The target was EthD, an ethyl tert-butyl ether degradation protein from Pseudomonadota, or possibly one domain of it. The site addressed by the nanobody was a largely helical surface that mixed charged and hydrophobic side chains, with neighbouring strands and loops also contributing.

Target sequence: MFIRCAFFQGNVKPGMEDAFNRYIRDNLVPLWTRFPGAQEVRVLRQVESDVADPHFGMVLSVRYPSREAIEIALASEVRMKSKEVSKDMIAMFDGTVFHTVFSADEYALPTD

Starting nanobody sequence: QVQLVETGGGLVQAGGSLRLSCAASGSINRNYTMGWFRQAPGKEREFVATITYSGSLTYYADSVKGRFTISRDNGKNMVYLQMHSLKPEDTAIYYCAAIPLFPRDDPENDIYWGQGTQVTVSS

This is the structural model for those sequences.
Amino acid sequence: MFIRCAFFQGNVKPGMEDAFNRYIRDNLVPLWTRFPGAQEVRVLRQVESDVADPHFGMVLSVRYPSREAIEIALASEVRMKSKEVSKDMIAMFDGTVFHTVFSADEYALPTD
Amino acid sequence: QVQLVETGGGLVQAGGSLRLSCAASGSINRNYTMGWFRQAPGKEREFVATITYSGSLTYYADSVKGRFTISRDNGKNMVYLQMHSLKPEDTAIYYCAAIPLFPRDDPENDIYWGQGTQVTVSS
């Protein structure tokens, strides 16, 4: 399986953390969860780290069955809407965004 | 750099057929998905169809499923949209797009759009 992450390296602008979180919850999560082929969407917020840098103000993680499913999702209408809607989120953020695709193996926990 | 040139637009009767072509210049590689979008007067640009780099998967807007077929020829650096059973509601400027898997710094960066080709469907 494949996981595409958007890493928001940096910080939410001072005083805007509540607005940033509300905007994501109310305007972007409803779009991200409708990406065609998406199997799981996680919005990660860094709580603590043993290093000062890099700092990630947010990580968006989306799981897909294949790399080709990622191609389809990125060209979809809902993804194009999410890019437009995300401009207001990005305006609250001081930093850069980069993307990484992981291949991932998933292991079941023992039931016994 | 990628440049995209659409051709094949024109005036056609309702129920007719038309084939759009998109010629890509520069290096289209596995990091780009190709698609077709359209924009009618007074409306937002909307998704029509997309095809993976390998051509193995396609995806269509509900409004065109069964009527439109996207295809590609990587040897010629071409993407096509075959349109059948055209309706007046299909009237729009049609845009070819190259969509990167890894946009730089900003989700809006590095999408390449063609100039567009007009499709007009008369009743």
């Amino acid at each position: 399986m494949f996981i595409r992450c958007a890493f928001f390296q940096g910080n939410v602008k001072p005083g805007m953390e509540d607005a940033f979180n509300r905007y994501i919850r109310d305007n972007l999560v409803p779009l991200w969860t409708r990406f065609p082929g998406a199997q799981e969407v996680r919005v990660l917020r860094q709580v603590e780290s043993d290093v000062a840098d890099p700092h990630f103000g947010m990580v968006l993680s989306v799981r897909y069955p294949s790399r080709e499913a990622i191609e389809i999702a990125l060209a979809s209408e809902v993804r194009m809407k999410s890019k437009e809607v995300s401009k207001d989120m990005i305006a609250m953020f001081d930093g850069t965004v980069f993307h990484t695709v992981f291949s991932a193996d998933e292991y079941a926990l023992p039931t016994d | 750099q990628v440049q995209l040139v659409e051709t094949g637009g024109g005036l056609v009767q309702a129920g007719g057929s038309l084939r759009l072509s998109c010629a890509a210049s520069g290096s289209i590689n596995r990091n780009y998905t190709m698609g077709w979008f359209r924009q009618a007067p007074g409306k937002e640009r909307e998704f029509v169809a997309t095809i993976t780099y390998s051509g193995s998967l396609t995806y269509y807007a509900d409004s065109v499923k069964g009527r439109f077929t996207i295809s590609r020829d990587n040897g010629k650096n071409m993407v096509y949209l075959q349109m059948h059973s055209l309706k007046p509601e299909d009237t729009a400027i049609y845009y070819c797009a190259a969509i990167p898997l890894f946009p730089r710094d900003d989700p809006e960066n590095d999408i390449y759009w063609g100039q567009g080709t007009q499709v007009t469907v008369s009743s």

All structures and changes in binding described here were computed, and none was checked by experiment. Residues were numbered sequentially along each chain, without an antibody numbering scheme.

In the starting model, the nanobody's CDR1 loop met target Arg67 and Glu71, while CDR2 lay across target Glu68, Glu71, Ile72 and Ala75. CDR3 covered target Leu74 and extended to the strands and to target Lys83, and the framework reached target Glu77 and Met80. Each round edited the parent sequence, meaning the best design up to that point, and was judged against it.

The first round tested R30W in CDR1, which was predicted to diminish binding greatly. Binder Arg30 had rested against target Arg67 and formed a backbone hydrogen bond with it, despite their shared positive charge. Tryptophan removed that like-charge pairing, but the variant could not be placed reliably on the target. A rigid indole may have fitted poorly where a flexible side chain had lain.

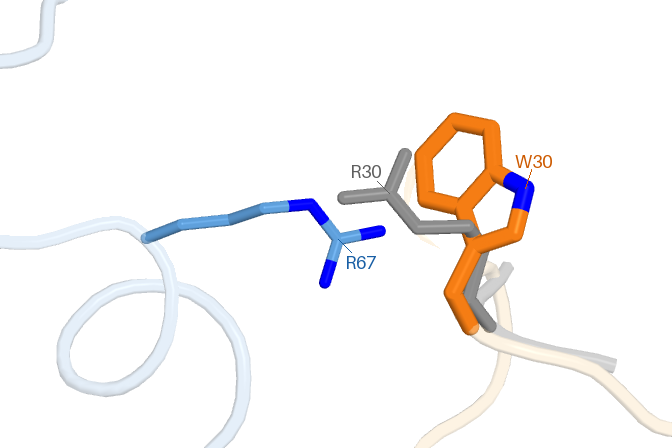
The R30W edit beside target Arg67, with the old side chain in gray, the new one in orange and the target in blue. Only one of the repeated predictions is pictured each time, with dashes for its possible hydrogen bonds; the description keeps to bonds found in a majority of the models.

Round 2 combined T50I in CDR2 with F102W in CDR3, and computed binding went down sharply. Binder Thr50 had sat against target Ile72 and Ala75, while binder Phe102 had lain along target His99, Thr100 and Val101. Both edits added bulk at existing contacts, and no dependable binding mode emerged. Crowding was plausible at either position.

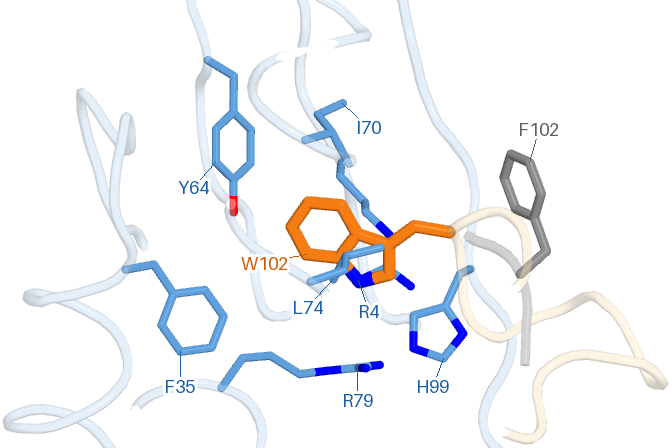
F102W laid onto the parent pose, with nearby target residues including Arg4, Leu74, Arg79 and His99.

The CDR2 edits Y53N and S54W, made in round 3, were strongly disfavored by the calculation. Binder Tyr53 had formed a backbone hydrogen bond with target Glu71, whereas binder Ser54 had only grazed target Glu68. The pair effectively moved an aromatic side chain one position along the loop, but without a credible model of the complex, neither edit could be singled out.

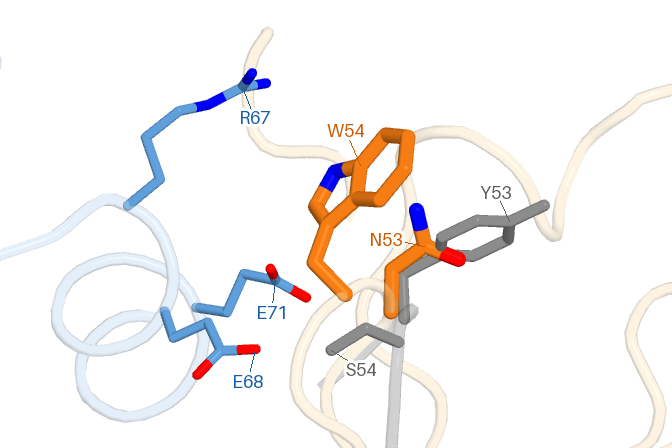
Y53N and S54W near target Arg67, Glu68 and Glu71.

Round 4 paired T33A in CDR1 with P100K in CDR3, and predicted binding was improved. Binder Thr33 had hydrogen-bonded to target Glu71, and alanine gave up that bond while staying in contact. Binder Lys100, like the proline before it, only brushed target Leu74, although binder Asp110 now settled against target Lys83. The smaller residue may have eased the fit against the helix, or losing proline may have let CDR3 adjust. The effects were not separated, and both edits entered the parent sequence.

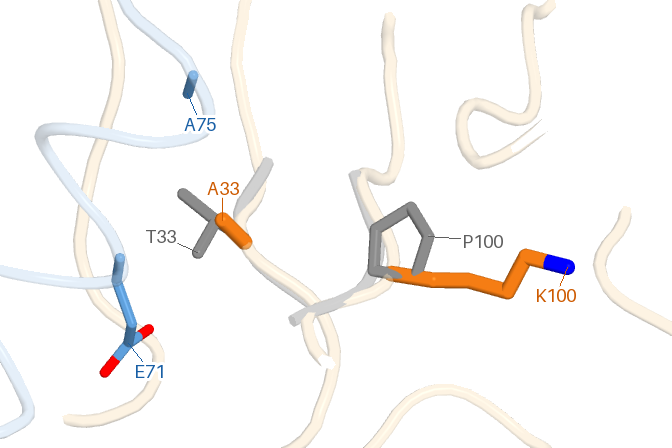
T33A and P100K with target Glu71 and Ala75.

With T52I in CDR2 and P107E in CDR3, round 5 left predicted binding essentially unchanged. Binder Ile52 touched target Glu68, Glu71 and Ile72 as threonine had, while binder Glu107 lost the backbone hydrogen bond to target Lys83. The nanobody shifted, gaining contacts that included a salt bridge from its Arg30 to target Glu71, but losing the CDR1 hydrogen bonds to target Arg67. Gains and losses apparently offset each other, and neither edit was kept.

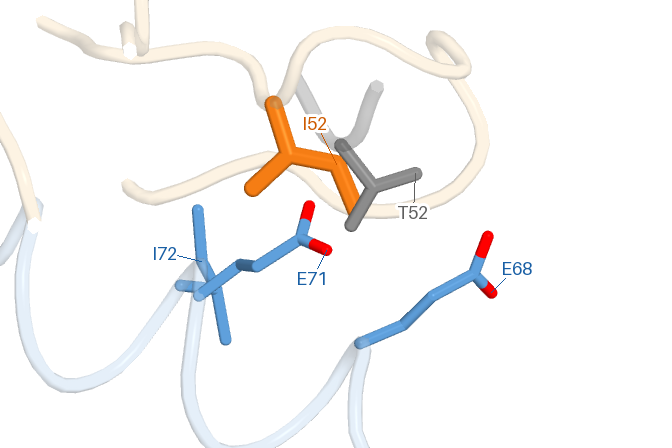
T52I against target Glu68, Glu71 and Ile72.

In round 6, T52S alone was predicted to boost binding. Serine retained the hydroxyl of threonine without its methyl group, and it stayed against target Glu68 while withdrawing from target Glu71 and Ile72. The backbone hydrogen bond between binder Pro107 and target Lys83 also disappeared. These losses did not explain the gain, though an unbranched side chain may have sat more easily against the helix. T52S joined T33A and P100K in the parent sequence.

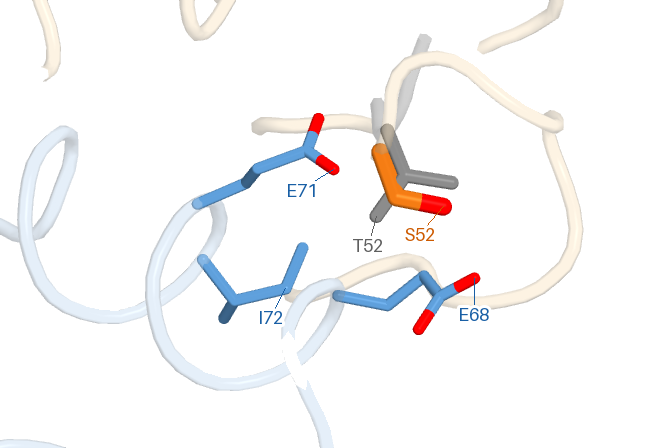
T52S beside target Glu68, Glu71 and Ile72.

Round 7 introduced T50Y in CDR2, an edit expected to hurt binding severely. The compact binder Thr50 had fitted against target Ile72 and Ala75, and with tyrosine there the nanobody found no convincing placement. The helix probably approached this position too closely to admit an aromatic ring.

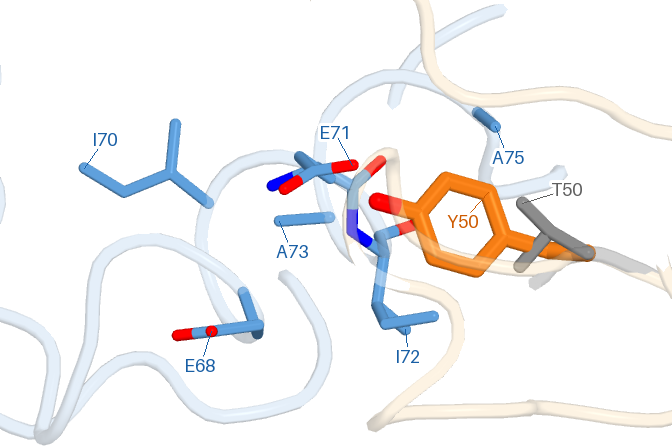
T50Y superimposed on the parent pose, with target residues including Glu71, Ile72 and Ala75.

When round 8 combined T50F with Y53R, computed binding again fell steeply. No trustworthy complex remained to show what became of the packing on target Ile72 and Ala75 or the backbone bond to target Glu71. Arginine might in principle have suited the nearby glutamates, but its effect could not be separated. The result agreed with those of the other enlargements of binder Thr50.

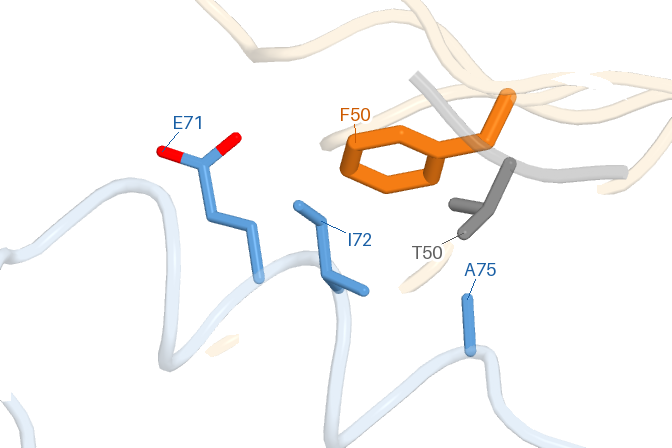
T50F with target Glu71, Ile72 and Ala75.

The CDR3 edit L101E, in round 9, greatly reduced predicted binding. Binder Leu101 had packed against target Glu71 and Leu74 and made a backbone hydrogen bond to target Arg4. Glutamate kept the Arg4 and Leu74 contacts and added a salt bridge to target Arg67, but it no longer touched Glu71, and binder Arg30 and Asn31 lost their hold on Arg67. The new charge may have competed with CDR1 for that arginine, while also being costly to bury beside a leucine and another glutamate.

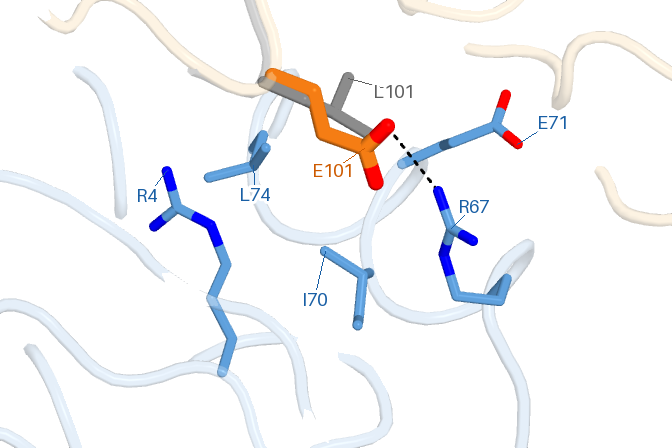
L101E among target Arg4, Arg67, Ile70, Glu71 and Leu74.

Round 10 tested D110G in CDR3, and predicted binding stayed about level. Binder Asp110 had formed salt bridges with target Arg79 and Lys83, whereas glycine made no lasting contact. Elsewhere, binder Phe47 gained a backbone hydrogen bond to target Glu77, and binder Phe102 reached target Thr100. Either these compensated or the salt bridges contributed little, as is common when water competes for charged groups. The parent sequence kept its aspartate.

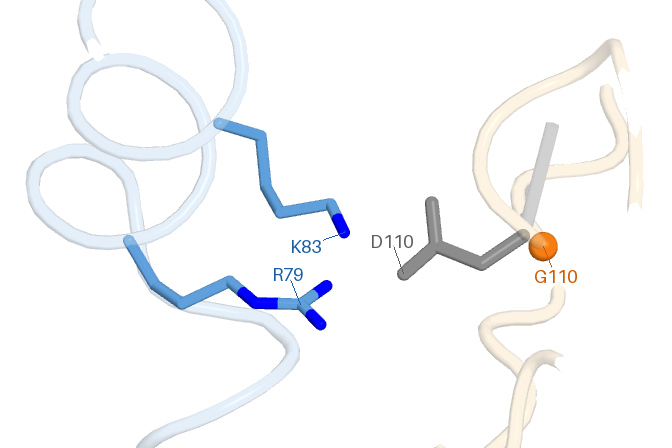
D110G opposite target Arg79 and Lys83.

In round 11, the calculation disfavored I99Y in CDR3. Tyrosine met the same hydrophobic patch as isoleucine, formed by target Leu74, Ala75 and Met80, and binder Trp113 gained contact with that methionine. However, binder Phe47, Leu101 and Ile111 lost their packing against target Ala75, Glu71 and Met80, respectively. The larger ring seemed to occupy the patch at its neighbours' expense.

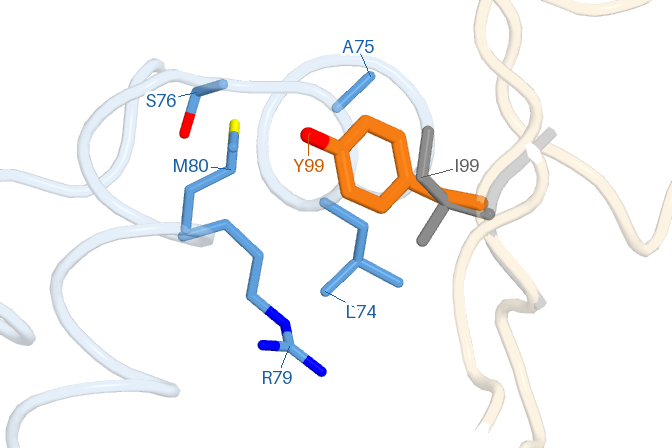
I99Y with target Leu74, Ala75, Ser76, Arg79 and Met80.

S56D, the CDR2 edit of round 12, was expected neither to help nor to hurt appreciably. Binder Ser56 had made only glancing contact with target Glu68, and aspartate put a like charge near that residue. Exposure to water at the rim of the interface may have softened the repulsion. The edit was not carried forward.

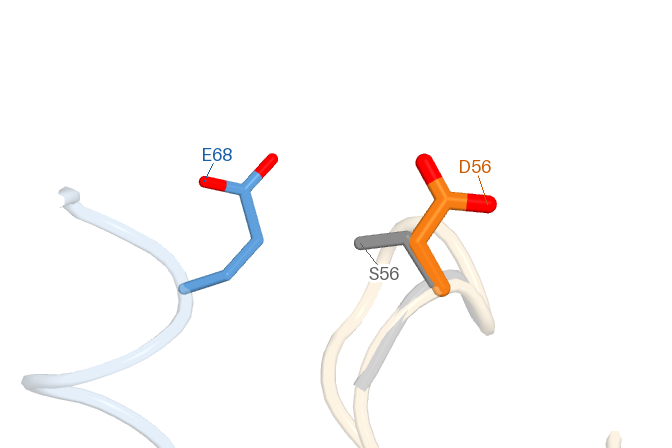
S56D near target Glu68.

Round 13 introduced S54K and S56K together, with little change in computed binding. Where the serines had scarcely reached target Glu68, both lysines lay against it, and binder Lys56 added a backbone hydrogen bond to it. Binder Ser52 also came into contact with target Glu71. No salt bridge appeared, and the cost of restraining long, flexible side chains may have cancelled the added contact. The parent sequence was retained.

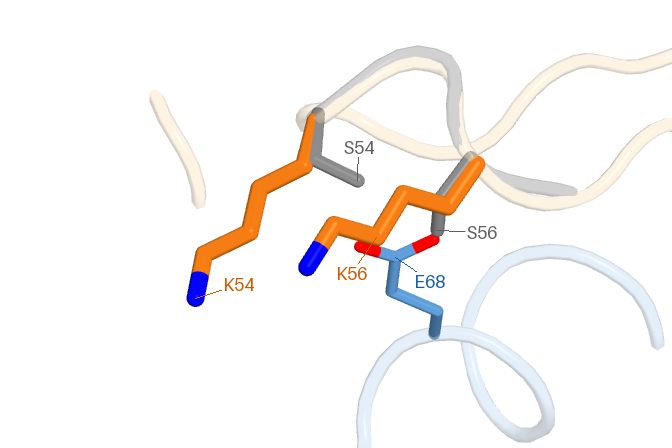
S54K and S56K around target Glu68.

The CDR3 pair L101I and F102A, in round 14, was predicted to diminish binding. Binder Ile101 preserved the contacts of leucine, but binder Ala102 hardly reached target His99, where phenylalanine had covered both that residue and target Val101. Binder Asp110 also lost its packing against target Lys83, and new hydrogen bonds from binder Ser52 and Ser54 to target Glu68 did not make up the difference. Loss of the aromatic ring was the likelier cause, although it was not tested alone.

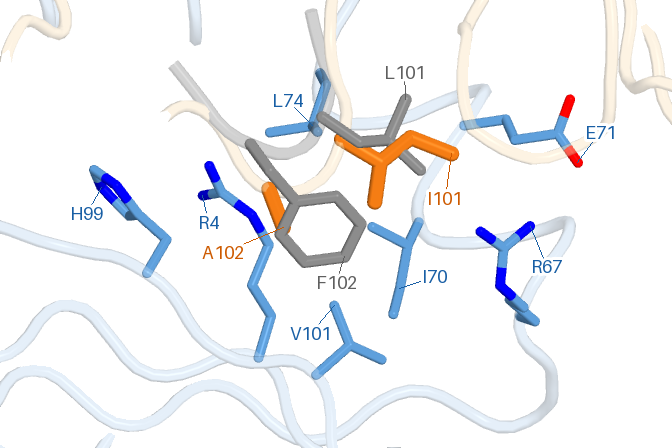
L101I and F102A with target residues including Arg4, Glu71, Leu74, His99 and Val101.

Round 15 brought together A33N and L101W, and predicted binding was much reduced. Binder Ala33 and Leu101 had both leaned on target Glu71, with the leucine also touching target Leu74. Once both were enlarged, the complex could no longer be modelled with confidence. Either edit could have overfilled the space where CDR1 and CDR3 converged on the helix.

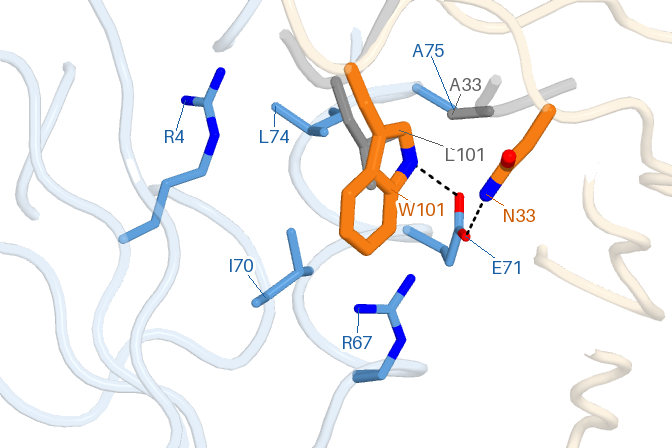
L101W and A33N with target residues including Arg67, Glu71, Leu74 and Ala75.

In round 16, the reversion A33T was combined with D110Y, and computed binding dropped far below that of the parent sequence. The edits replaced the alanine next to target Glu71 and the aspartate paired with target Arg79 and Lys83, leaving no reliable pose. Threonine had been accommodated in the starting design, and the aspartate had been dispensable in round 10. The bulk of tyrosine was therefore a reasonable suspect, though the reversion may have contributed.

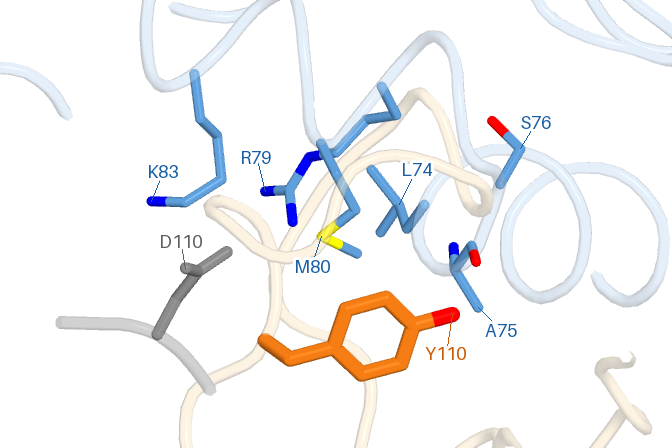
D110Y laid onto the parent pose, with target residues including Arg79, Met80 and Lys83.

Predicted binding was effectively unchanged by S54G in round 17. Glycine gave up the marginal contact of binder Ser54 with target Glu68, while binder Phe102 gained packing against target Thr100 and binder Glu108 a backbone hydrogen bond to target Lys83. The serine side chain appeared to matter little, and the edit was not adopted.

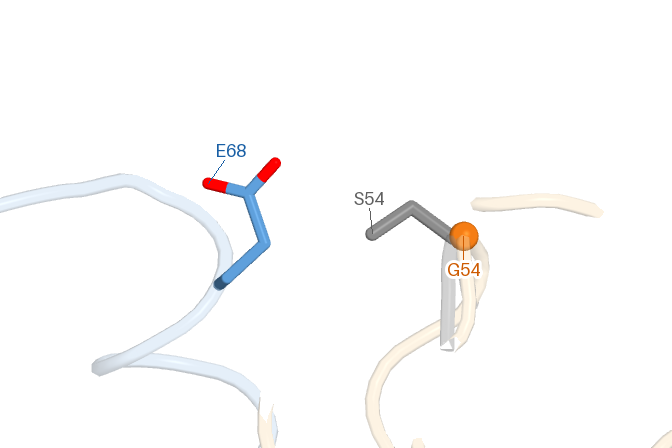
S54G beside target Glu68.

Round 18 tested A33H, which the calculation heavily disfavored. The methyl group of binder Ala33 had been tucked against target Glu71, and with an imidazole in its place no well-defined complex was obtained. Because this edit was made alone, it gave the most direct suggestion that space at this position was limited.

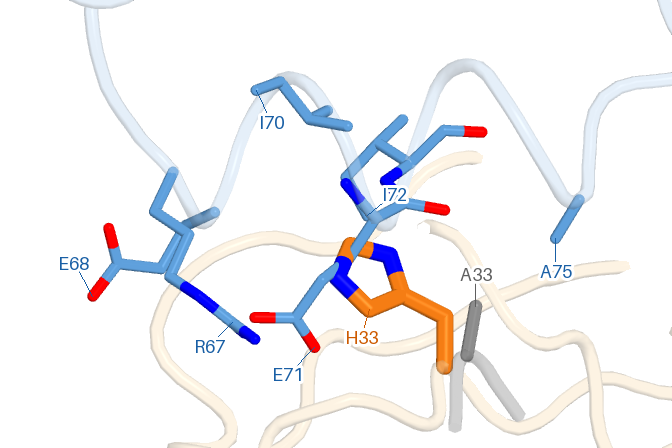
A33H overlaid on the parent pose, with target residues including Glu68, Glu71, Ile72 and Ala75.

K100V and D110I, both in CDR3, were combined in round 19 and were expected to hurt binding greatly. Binder Val100 gained a backbone hydrogen bond to target Arg79, and binder Ile110 lay against target Arg79 and Lys83 without the former salt bridges. Meanwhile, binder Arg30 lost its packing and binder Asn31 its hydrogen bond at target Arg67, and binder Ala33 parted from target Glu71. The branched hydrophobic residues may have reseated CDR3 in a way that loosened CDR1, but their separate roles were unresolved.

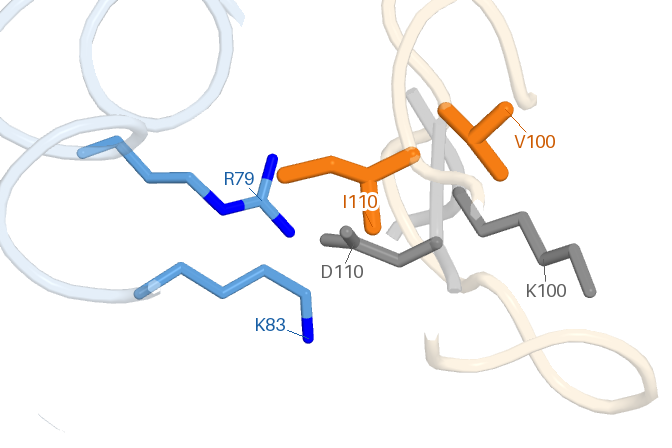
D110I and K100V with target Arg79 and Lys83.

The best design overall was the parent sequence established in round 6, carrying T33A, T52S and P100K. Its predicted binding was much improved over the start, and its interface was modelled with moderate confidence.

Final nanobody sequence: QVQLVETGGGLVQAGGSLRLSCAASGSINRNYAMGWFRQAPGKEREFVATISYSGSLTYYADSVKGRFTISRDNGKNMVYLQMHSLKPEDTAIYYCAAIKLFPRDDPENDIYWGQGTQVTVSS

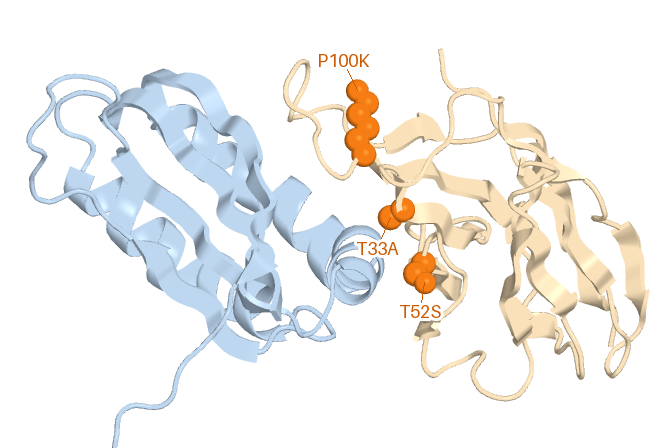
The whole final complex, with the target in pale blue, the binder in pale orange and the side chains changed by T33A, T52S and P100K as orange spheres.

Taken together, the predictions favored compact side chains facing the target helix from Glu68 to Ala75, namely binder Ala33, Thr50 and Ser52. Of the retained edits, only T52S was isolated as a gain, since Ala33 and Lys100 were favored as a pair. In CDR3, the preferred residues were the aliphatic Ile99 and Leu101 around target Leu74 and, less certainly, the aromatic Phe102 over target His99 and Val101. Binder Arg30 and Asn31 supplied hydrogen bonds to target Arg67. Further packing came from binder Phe37, Phe47, Leu57, Tyr59, Pro103 and Ile111, whose preferences went untested.

The calculations disfavored rings at binder positions 30, 33, 50 and 99, a negative charge at 101, and both edit pairs that put a large hydrophobic residue at 110. They were largely indifferent to glycine or lysine at binder position 54, to either charge at 56, and to losing the salt bridges of Asp110 through glycine. For this target, predicted binding thus benefited from an uncrowded fit along the helix with the hydrophobic contacts of CDR3 preserved, while variants that gained salt bridges to target Arg67 or Glu71 showed no advantage.